# Tuning a nanobody against a Rieske domain protein

The target was a Rieske domain-containing protein from Planctomycetota, possibly one domain of a longer chain. Rieske domains typically carry an iron-sulfur cluster used in electron transfer.

Target sequence: MSEFQRVASVDDIAPGERIAAIVDDVPVLVLRVGDNYYCIEDVCTHDGQPLTDGPLEGNEITCPRHGARFDVTSGAALSMPAFEAVPTYEVKIEDGAVLVSVT

Starting nanobody, 126 residues: QVQLQESGGGLVQAGGSLTLSCAVSGLTFSYYPMGWFRQAPGKEREFVAAIAMYGGYTYYTDSVKGRFTISRDNAKNTVFLQMNSLKPEDTAVYYCAAARIFSRSGLRREDDYDYWGQGTQVTVSS

The two are predicted to dock like this:
Amino acid sequence: MSEFQRVASVDDIAPGERIAAIVDDVPVLVLRVGDNYYCIEDVCTHDGQPLTDGPLEGNEITCPRHGARFDVTSGAALSMPAFEAVPTYEVKIEDGAVLVSVT
Amino acid sequence: QVQLQESGGGLVQAGGSLTLSCAVSGLTFSYYPMGWFRQAPGKEREFVAAIAMYGGYTYYTDSVKGRFTISRDNAKNTVFLQMNSLKPEDTAVYYCAAARIFSRSGLRREDDYDYWGQGTQVTVSS
């Protein structure tokens, strides 16, 4: 059974915003797009550095250093210089809390 | 287990310098933002400085800007606080801390940090 850990209340993350967390030693971003919550590994697959501060427009986060774009719903790489997807993780909402499992 | 261990504290004259170190184990160190806090006798613990994951942005409380520098060595799992131009007001126990959950604007609050060291005493004589 996947172990879910609470990272935020649903209202801690405004639409179009994110929160960063390390869950079981895995750095992740939890992003809110509309009323949906997504979780990706906080890593640009091009340079191995964080996506933490990357602009988020719609479903797309942009690496702040080299401009690689990723779809936060699937992890898919959308533009060079990245071509590997970022890992995604399960998110569930329970009693107004945002929970994440990296297992 | 996660361990944070500060060192480098001591007694120094006003105007002097000290470098604090904090050795971290039990984590993949580069992933964690790190902070320094301090607590003077009879006072609440207050934020001093923070450094983002990997060594990105740094943040300082106003009273230490220009005098203190936070840095990290990810190969040695160590965060540092270089303290220059020390004043008697800087006398405190200094704590190293690591954060698990943070926003882009966070890392300045005690509640942003989940792992704490035991502290090292810095005493600045006049």
């Amino acid at each position: 059974m996947s172990e879910f850990q609470r990272v935020a209340s649903v209202d801690d993350i405004a639409p179009g915003e994110r929160i960063a967390a390390i869950v079981d030693d895995v750095p992740v971003l939890v992003l809110r797009v509309g009323d949906n919550y997504y979780c990706i590994e906080d890593v640009c697959t091009h340079d191995g550095q964080p996506l933490t501060d990357g602009p988020l427009e719609g479903n797309e986060i942009t690496c702040p250093r080299h401009g690689a774009r990723f779809d936060v719903t699937s992890g898919a790489a959308l533009s060079m210089p990245a071509f590997e997807a970022v890992p995604t993780y399960e998110v569930k909402i329970e009693d107004g809390a945002v929970l994440v499992s990296v297992t | 287990q996660v361990q944070l261990q500060e060192s480098g504290g001591g007694l120094v004259q006003a105007g002097g310098s000290l470098t604090l170190s904090c050795a971290v184990s039990g984590l993949t160190f580069s992933y964690y933002p790190m902070g320094w806090f301090r607590q003077a006798p009879g006072k609440e613990r207050e934020f001093v400085a923070a450094i983002a994951m990997y060594g990105g942005y740094t943040y300082y409380t106003d009273s230490v800007k220009g005098r203190f520098t936070i840095s990290r060595d990810n190969a040695k799992n160590t965060v540092f606080l270089q303290m220059n131009s020390l004043k008697p007001e800087d006398t405190a126990v200094y704590y190293c801390a690591a954060a698990r959950i943070f926003s882009r604007s966070g890392l300045r609050r005690e509640d942003d940090y989940d792992y704490w060291g035991q502290g090292t005493q810095v005493t600045v004589s006049s």

Numbering runs sequentially along each chain, and residues belong to the nanobody unless labelled as the target's. The site combined a strand, including target R18, I19, A20 and I22, with nearby target residues V7, D25, P27, P50 and D53. CDR3 formed backbone hydrogen bonds with the strand, CDR1 lay around target D25, and CDR2 rested on target P50.

Nothing was measured in a lab: both the structures and the effects of mutations were computed. Each variant was built from the best design so far, the current lead, and compared with it.

## 1. Y57->G/F102->L/R104->T

In CDR2, Y57 grazed target D53. In CDR3, F102 lay against target A20 and I22 and shared a backbone hydrogen bond with A20. R104 formed a salt bridge with target D53 while pressing against the like-charged target R18.

Predicted binding was reduced, and the starting design remained the lead. The variant could not be placed reliably. Losing an aromatic ring and a salt bridge together may have been costly, but the three mutations could not be judged separately.

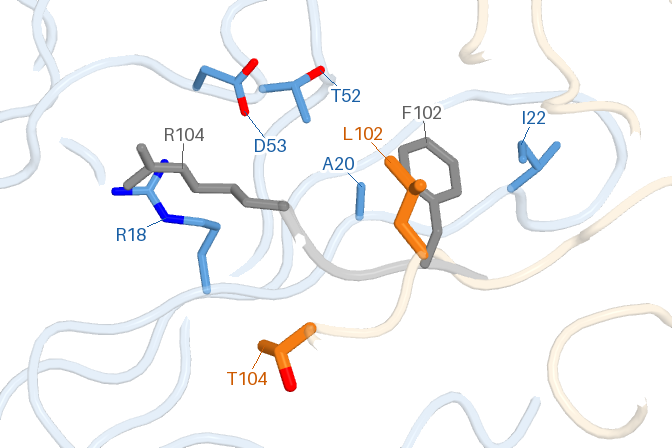
F102->L and R104->T near target R18, A20, I22 and D53, with old side chains gray, new ones orange and target residues blue. These views use one predicted model apiece and draw its polar contacts as dashes; a bond that most other predictions lack is treated as absent in the text.

## 2. L27->V/Y31->F/Y54->H

Two mutations fell in CDR1, where L27 brushed target D25 and Y31 rested on target D25 and P27. In CDR2, Y54 sat against target P50.

This variant was far less likely to bind, by the model, and was dropped. No dependable pose emerged. Aromatic rings often stack well on proline, so altering both such contacts may have mattered, although each position kept a ring.

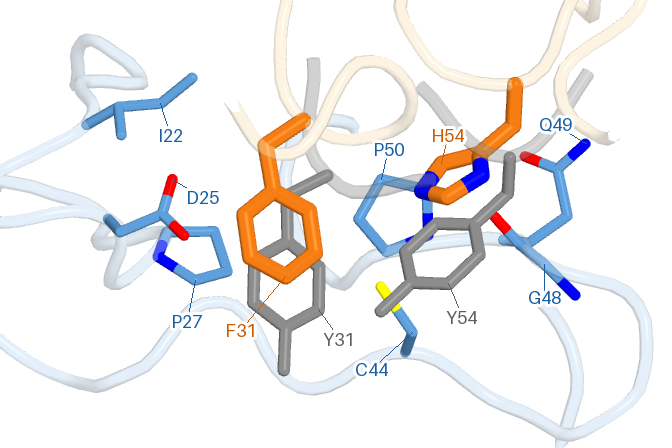
Y54->H and Y31->F beside target D25, P27 and P50.

## 3. I101->Y

I101 in CDR3 made hydrophobic contacts with target V7 and I19. Tyrosine offered a larger, flatter side chain with a polar tip.

The mutation was predicted to impair binding severely and was not kept. The model gave no trustworthy arrangement. Possibly the ring did not fit with the surrounding loops positioned as they were in this lead.

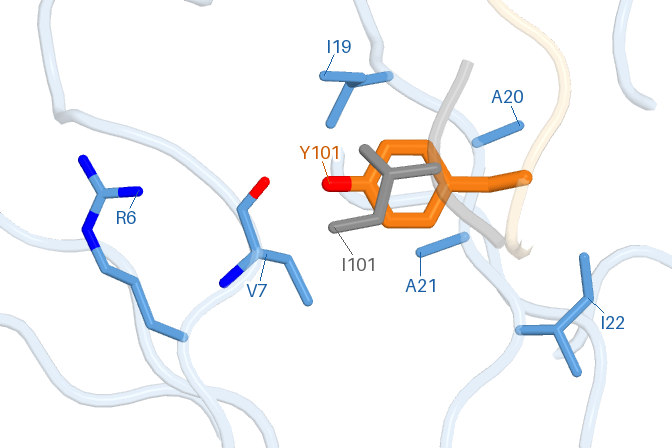
I101->Y overlaid on the earlier design's pose, near target V7, I19 and A21.

## 4. Y32->K

Y32 in CDR1 lay against target I22 and hydrogen-bonded to target D25. Lysine replaced its ring with a flexible, positively charged chain.

The variant was predicted to bind much worse, so the lead stood. Its position on the target was uncertain. Lysine could in principle pair with the aspartate, but it probably made a poor substitute for a ring covering the hydrophobic target I22.

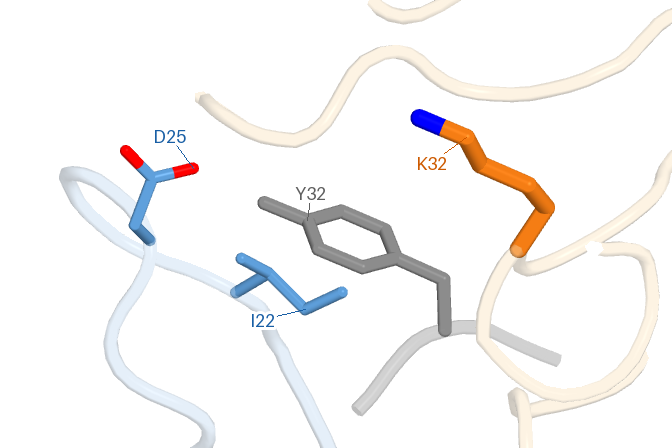
Y32->K next to target I22 and D25.

## 5. L27->I/Y32->K/R104->L

L27 only skimmed target D25, while Y32 engaged target I22 and D25. R104 sat between attraction to target D53 and repulsion from target R18.

Together these mutations were predicted to destabilize the complex greatly, and they were discarded. No convincing pose was found. Y32->K had been damaging alone and could account for the result, which therefore said little about the other two.

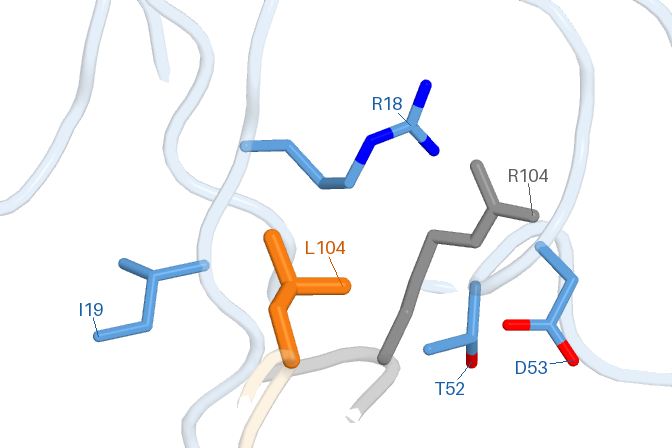
R104->L superimposed on the earlier design's pose, with target R18, T52 and D53.

## 6. A52->S

A52 in CDR2 had no consistent contact with the target. Serine added just a hydroxyl group.

Predicted binding was sharply reduced, leaving the lead in place. The variant had no reliable placement, and the contacts did not explain why so small a change mattered.

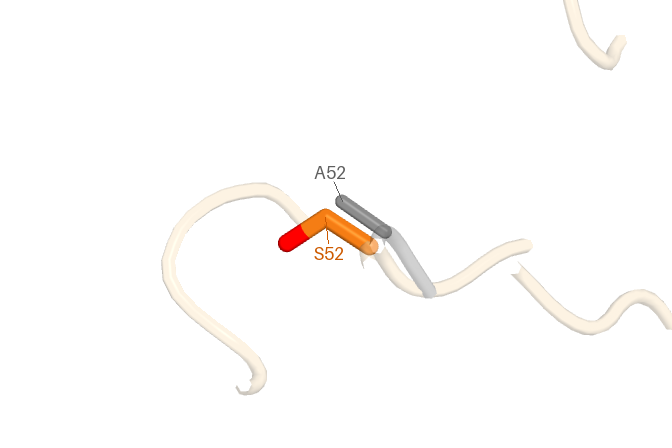
A52->S laid onto the earlier design's pose, with no target residue near enough to draw.

## 7. I101->M

This mutation exchanged the branched I101, which touched target V7 and I19, for an unbranched and more flexible hydrophobic residue.

By the model, the variant was much less likely to bind, and it was set aside. Its pose was unresolved. Hydrophobicity alone was apparently not enough, and this arrangement of CDR3 may have depended on the shape of isoleucine.

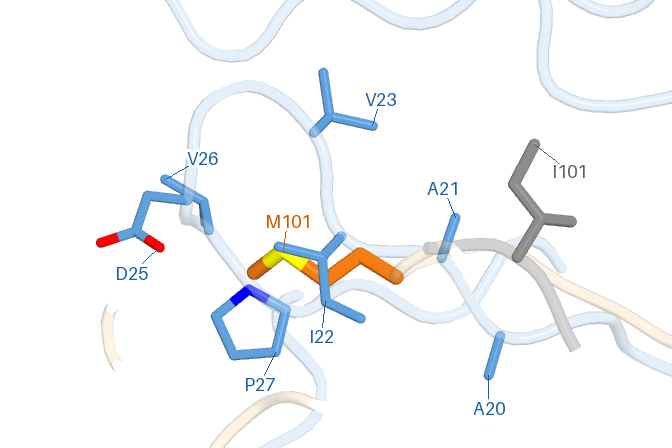
I101->M overlaid on the earlier design's pose, near target A20, A21 and I22.

## 8. M53->Q

M53 in CDR2 rested on target P50. Glutamine is similar in length but ends in an amide that can donate and accept hydrogen bonds.

Predicted binding was greatly improved, and this variant became the current lead. Q53 hydrogen-bonded to target T52, and the close approach between R104 and target R18 disappeared. The gain could be assigned to this single mutation, probably because it gave the threonine a polar partner, perhaps helped by the eased repulsion.

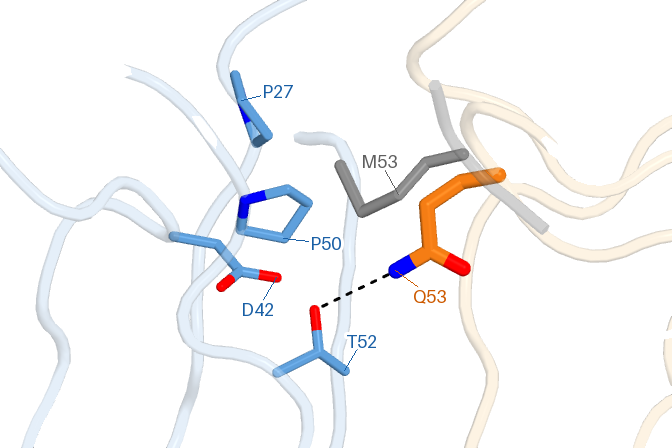
M53->Q among target P27, D42, P50 and T52.

## 9. I101->Y

Tyrosine was placed at CDR3 position 101 in the lead carrying Q53. The isoleucine it replaced lay by target V7 and I19.

The mutation was predicted to impair binding heavily and was rejected. Again the model could not settle on a pose. The change in CDR2 had seemingly done nothing to accommodate a ring here.

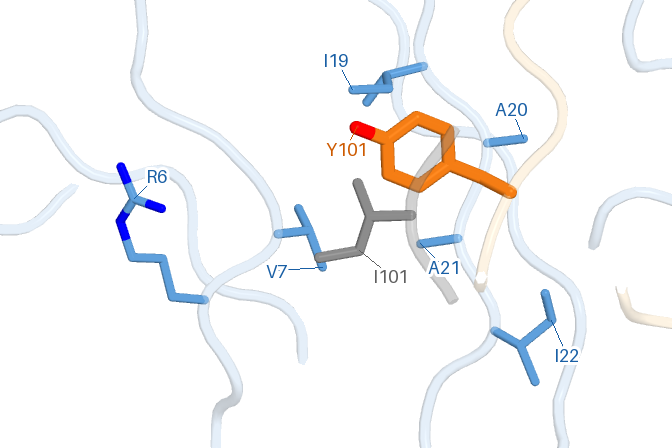
I101->Y superimposed on the earlier design's pose, beside target V7, I19 and A20.

## 10. Y32->W/Y57->H/R104->I

This variant touched all three CDRs. In the current lead, Y32 lay on target I22, Y57 had slight contact with target D53, and R104 formed its salt bridge with that aspartate.

It was predicted to bind worse and was not carried forward. W32 still met target I22, and H57 still grazed target D53. I104 traded the salt bridge for packing against target R18, T52 and D53, while F102 lost contact with target I22. The bulkier W32 may have crowded its neighbor off that residue, but no mutation was isolated.

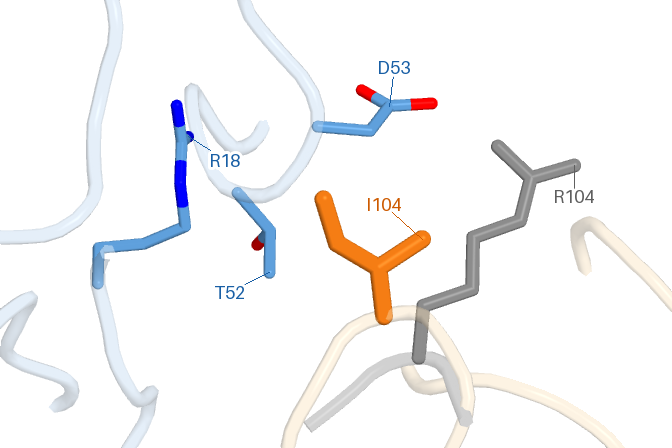
R104->I facing target R18, T52 and D53.

## 11. R104->P

Here the CDR3 arginine that paired with target D53 was changed alone. Proline has no charge, and its ring restricts the backbone.

The mutation was predicted to stabilize the complex and joined Q53 in the lead. P104 nestled against target R18, T52 and D53, so the salt bridge was dispensable. Isoleucine had touched the same residues in the previous variant, though alongside other mutations. Proline may have helped by combining compact packing with a stiffer loop.

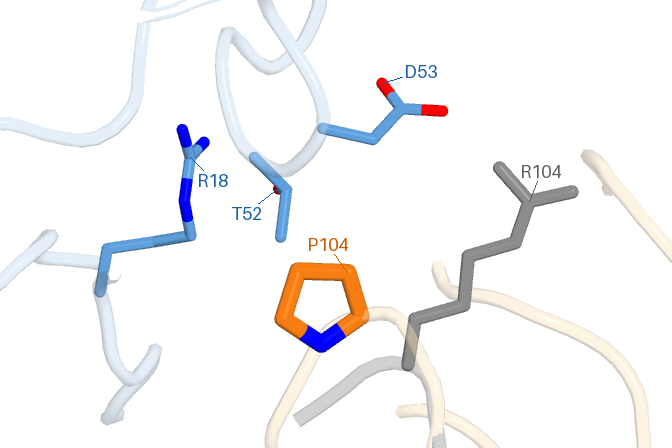
R104->P alongside target R18, T52 and D53.

## 12. I101->Y

With Q53 and P104 in place, tyrosine was substituted for I101, the CDR3 residue next to target V7.

Predicted binding was reduced by a wide margin, and the lead kept its isoleucine. No credible pose resulted. Proline three residues away had apparently not been enough to make the loop accept tyrosine.

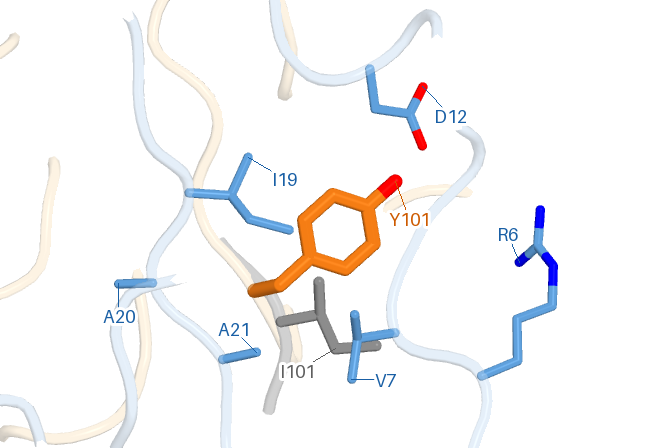
I101->Y near target V7, D12, I19 and A21.

## 13. A99->M

A99, near the start of CDR3, made only glancing contact with target I22. Methionine added a much longer hydrophobic side chain.

The variant was predicted to bind far worse and was abandoned. It could not be positioned with confidence. Since alanine contributed little direct contact, the extra bulk may instead have disturbed the base of the loop.

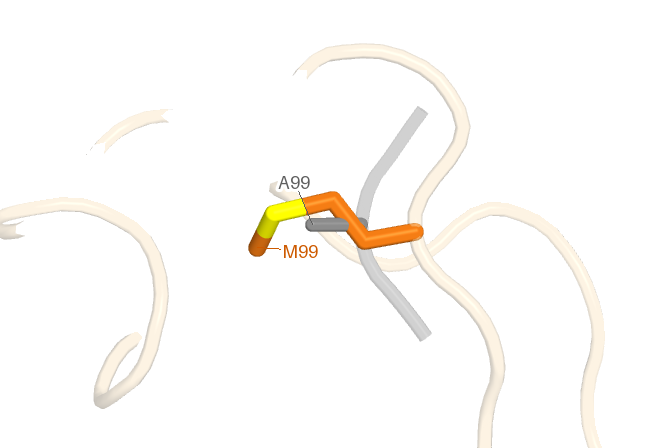
A99->M, with no target residue close enough to be shown.

## 14. Y54->G/F102->W/S105->R

Y54 in CDR2 covered target P50. In CDR3, F102 lay against target A20 and hydrogen-bonded to it through the backbone, while S105 had no stable partner.

This combination was predicted to improve binding and became the current lead. The pose shifted. W102 kept the backbone bond and spread across target R18, I19, A20 and T52. R105 formed a salt bridge with target E17 and a hydrogen bond to the backbone of target D12. G54 only brushed target P50 and D53, but S30 now met target P50, and the G56 backbone bonded to target D53.

There were losses too. The hydrogen bond from T28 to target D25 disappeared, Q53 switched from bonding with target T52 to packing against it, and I101 largely left target V7. The broader ring, the new charge pair and a less bulky CDR2 plausibly outweighed these losses, though their shares were unknown.

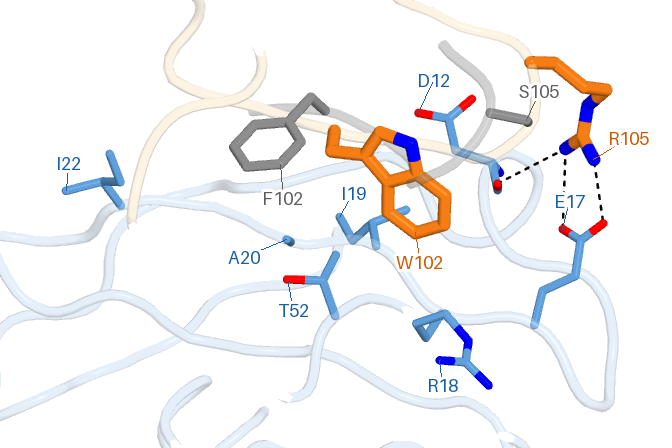
F102->W and S105->R with target D12, E17, R18, I19, A20 and T52.

## 15. A52->S/I101->Y/L107->G

In the shifted pose, I101 only skimmed target V7, A20 and A21. Neither A52 in CDR2 nor L107 in CDR3 had a lasting contact.

The variant was more likely to bind, by the model, and all three mutations were carried forward. S52 hydrogen-bonded to target D53, and Y101 lay against target I19, which S103 no longer touched. G107 made no steady contact. The G55 backbone gained a hydrogen bond to target D53, as did framework residue N74 to target Q49.

A52->S and I101->Y had each been strongly unfavorable alone in earlier leads. The shifted pose may have brought serine within reach of the aspartate and made room for tyrosine, though L107->G could also have contributed. A verdict on a mutation held only for the background in which it was tested.

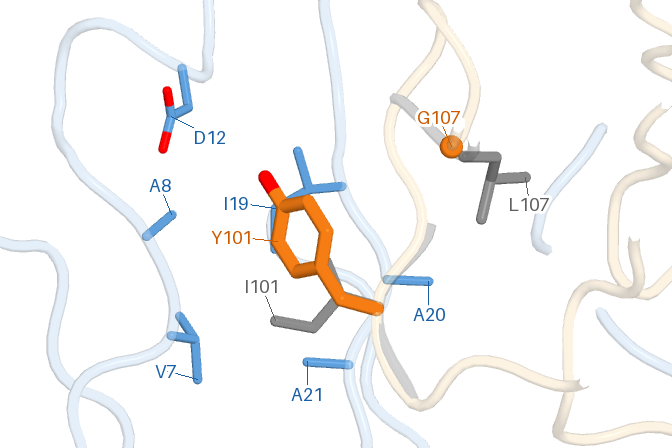
I101->Y and L107->G, shown with target V7, A8, D12 and I19.

## 16. Y31->I/G55->F/R100->L

Y31 in CDR1 rested on target P27, and the backbone of G55 in CDR2 bonded to target D53. R100 in CDR3 lay along target I22, sharing a backbone hydrogen bond with it.

These mutations were predicted to destabilize the complex severely, so the lead was retained. No reliable pose remained. Phenylalanine may have disrupted the glycine-rich turn around target D53, but either of the other changes could also have been responsible.

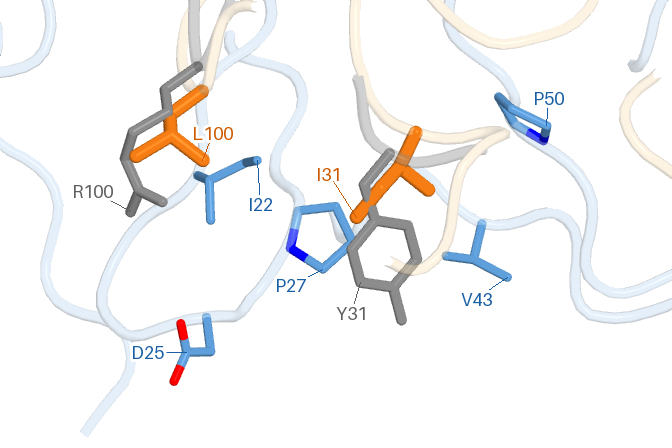
Y31->I and R100->L laid onto the earlier design's pose, near target I22, D25 and P27.

## 17. G55->A/R100->I/P104->L

G55 supplied a backbone hydrogen bond to target D53, and R100 both bonded to and lay against target I22. P104 by now rested on target E17.

Predicted binding was much reduced, and the variant was not kept. A55 and I100 preserved their backbone bonds, and L104 still touched target E17. However, position 100 no longer packed against target I22, N74 lost its bond to target Q49, and W102 lost contact with target I19. These scattered losses suggested a poorer overall fit, without singling out one mutation.

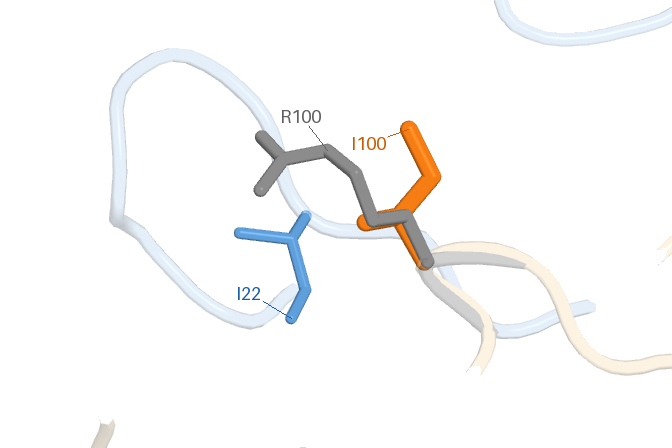
R100->I beside target I22.

## 18. G54->L

G54 in CDR2 hydrogen-bonded to target D53 through its backbone. Leucine introduced a branched hydrophobic side chain there.

The variant was predicted to bind much worse, and glycine stayed. The model found no dependable placement. Tyrosine had occupied this position in the original pose, but with CDR2 now wrapped around the aspartate, leucine probably lacked room or strained the turn.

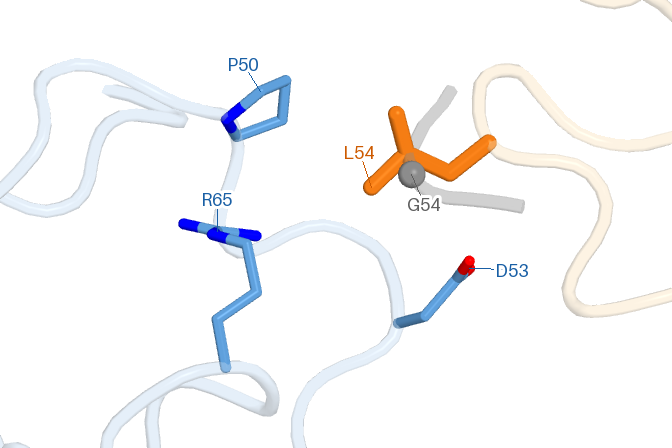
G54->L near target P50, D53 and R65.

## The final design

The best design was variant 15, carrying A52->S/M53->Q/Y54->G/I101->Y/F102->W/R104->P/S105->R/L107->G. It was predicted to bind far better than the starting nanobody, with a confidently modelled interface.

Final sequence: QVQLQESGGGLVQAGGSLTLSCAVSGLTFSYYPMGWFRQAPGKEREFVAAISQGGGYTYYTDSVKGRFTISRDNAKNTVFLQMNSLKPEDTAVYYCAAARYWSPRGGRREDDYDYWGQGTQVTVSS

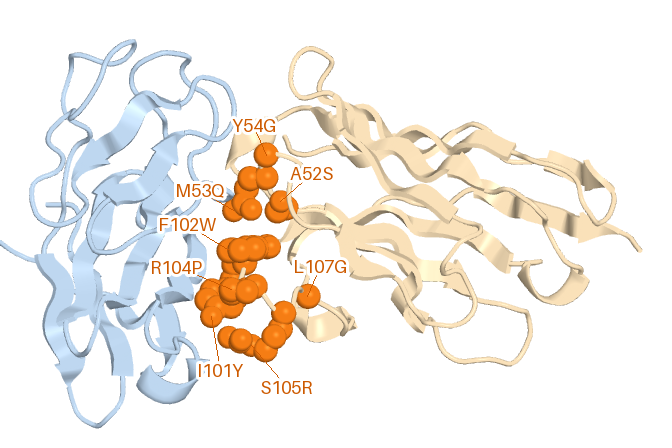
The whole final complex, with the target pale blue, the nanobody pale orange and side chains that differ from the start as orange spheres.

## What this target wants from a binder

The predictions favored a CDR3 anchored to the target's strand by backbone hydrogen bonds, from R100 to target I22 and from W102 to target A20. Around these, the best design used a broad aromatic at 102, tyrosine at 101 against target I19, a compact proline at 104, and a long positive side chain at 105 reaching target E17 and the backbone of target D12.

In CDR2, they favored small residues around target D53, which received hydrogen bonds from S52 and the backbones of G54, G55 and G56, with Y57 alongside. Glutamine suited position 53, next to target P50 and T52. S30 on target P50, the rings of Y31 and Y32 on target P27 and I22, and N74 bonding to target Q49 completed the interface.

The predictions argued against lysine at 32, methionine at 99 or 101, and leucine in the glycine turn at 54. Changes at 31, 55 and 100 also fared poorly, though only in combinations. Serine at 52 and tyrosine at 101 were favored only together with G107 and after the pose had shifted, so neither should be assumed to transfer to another design.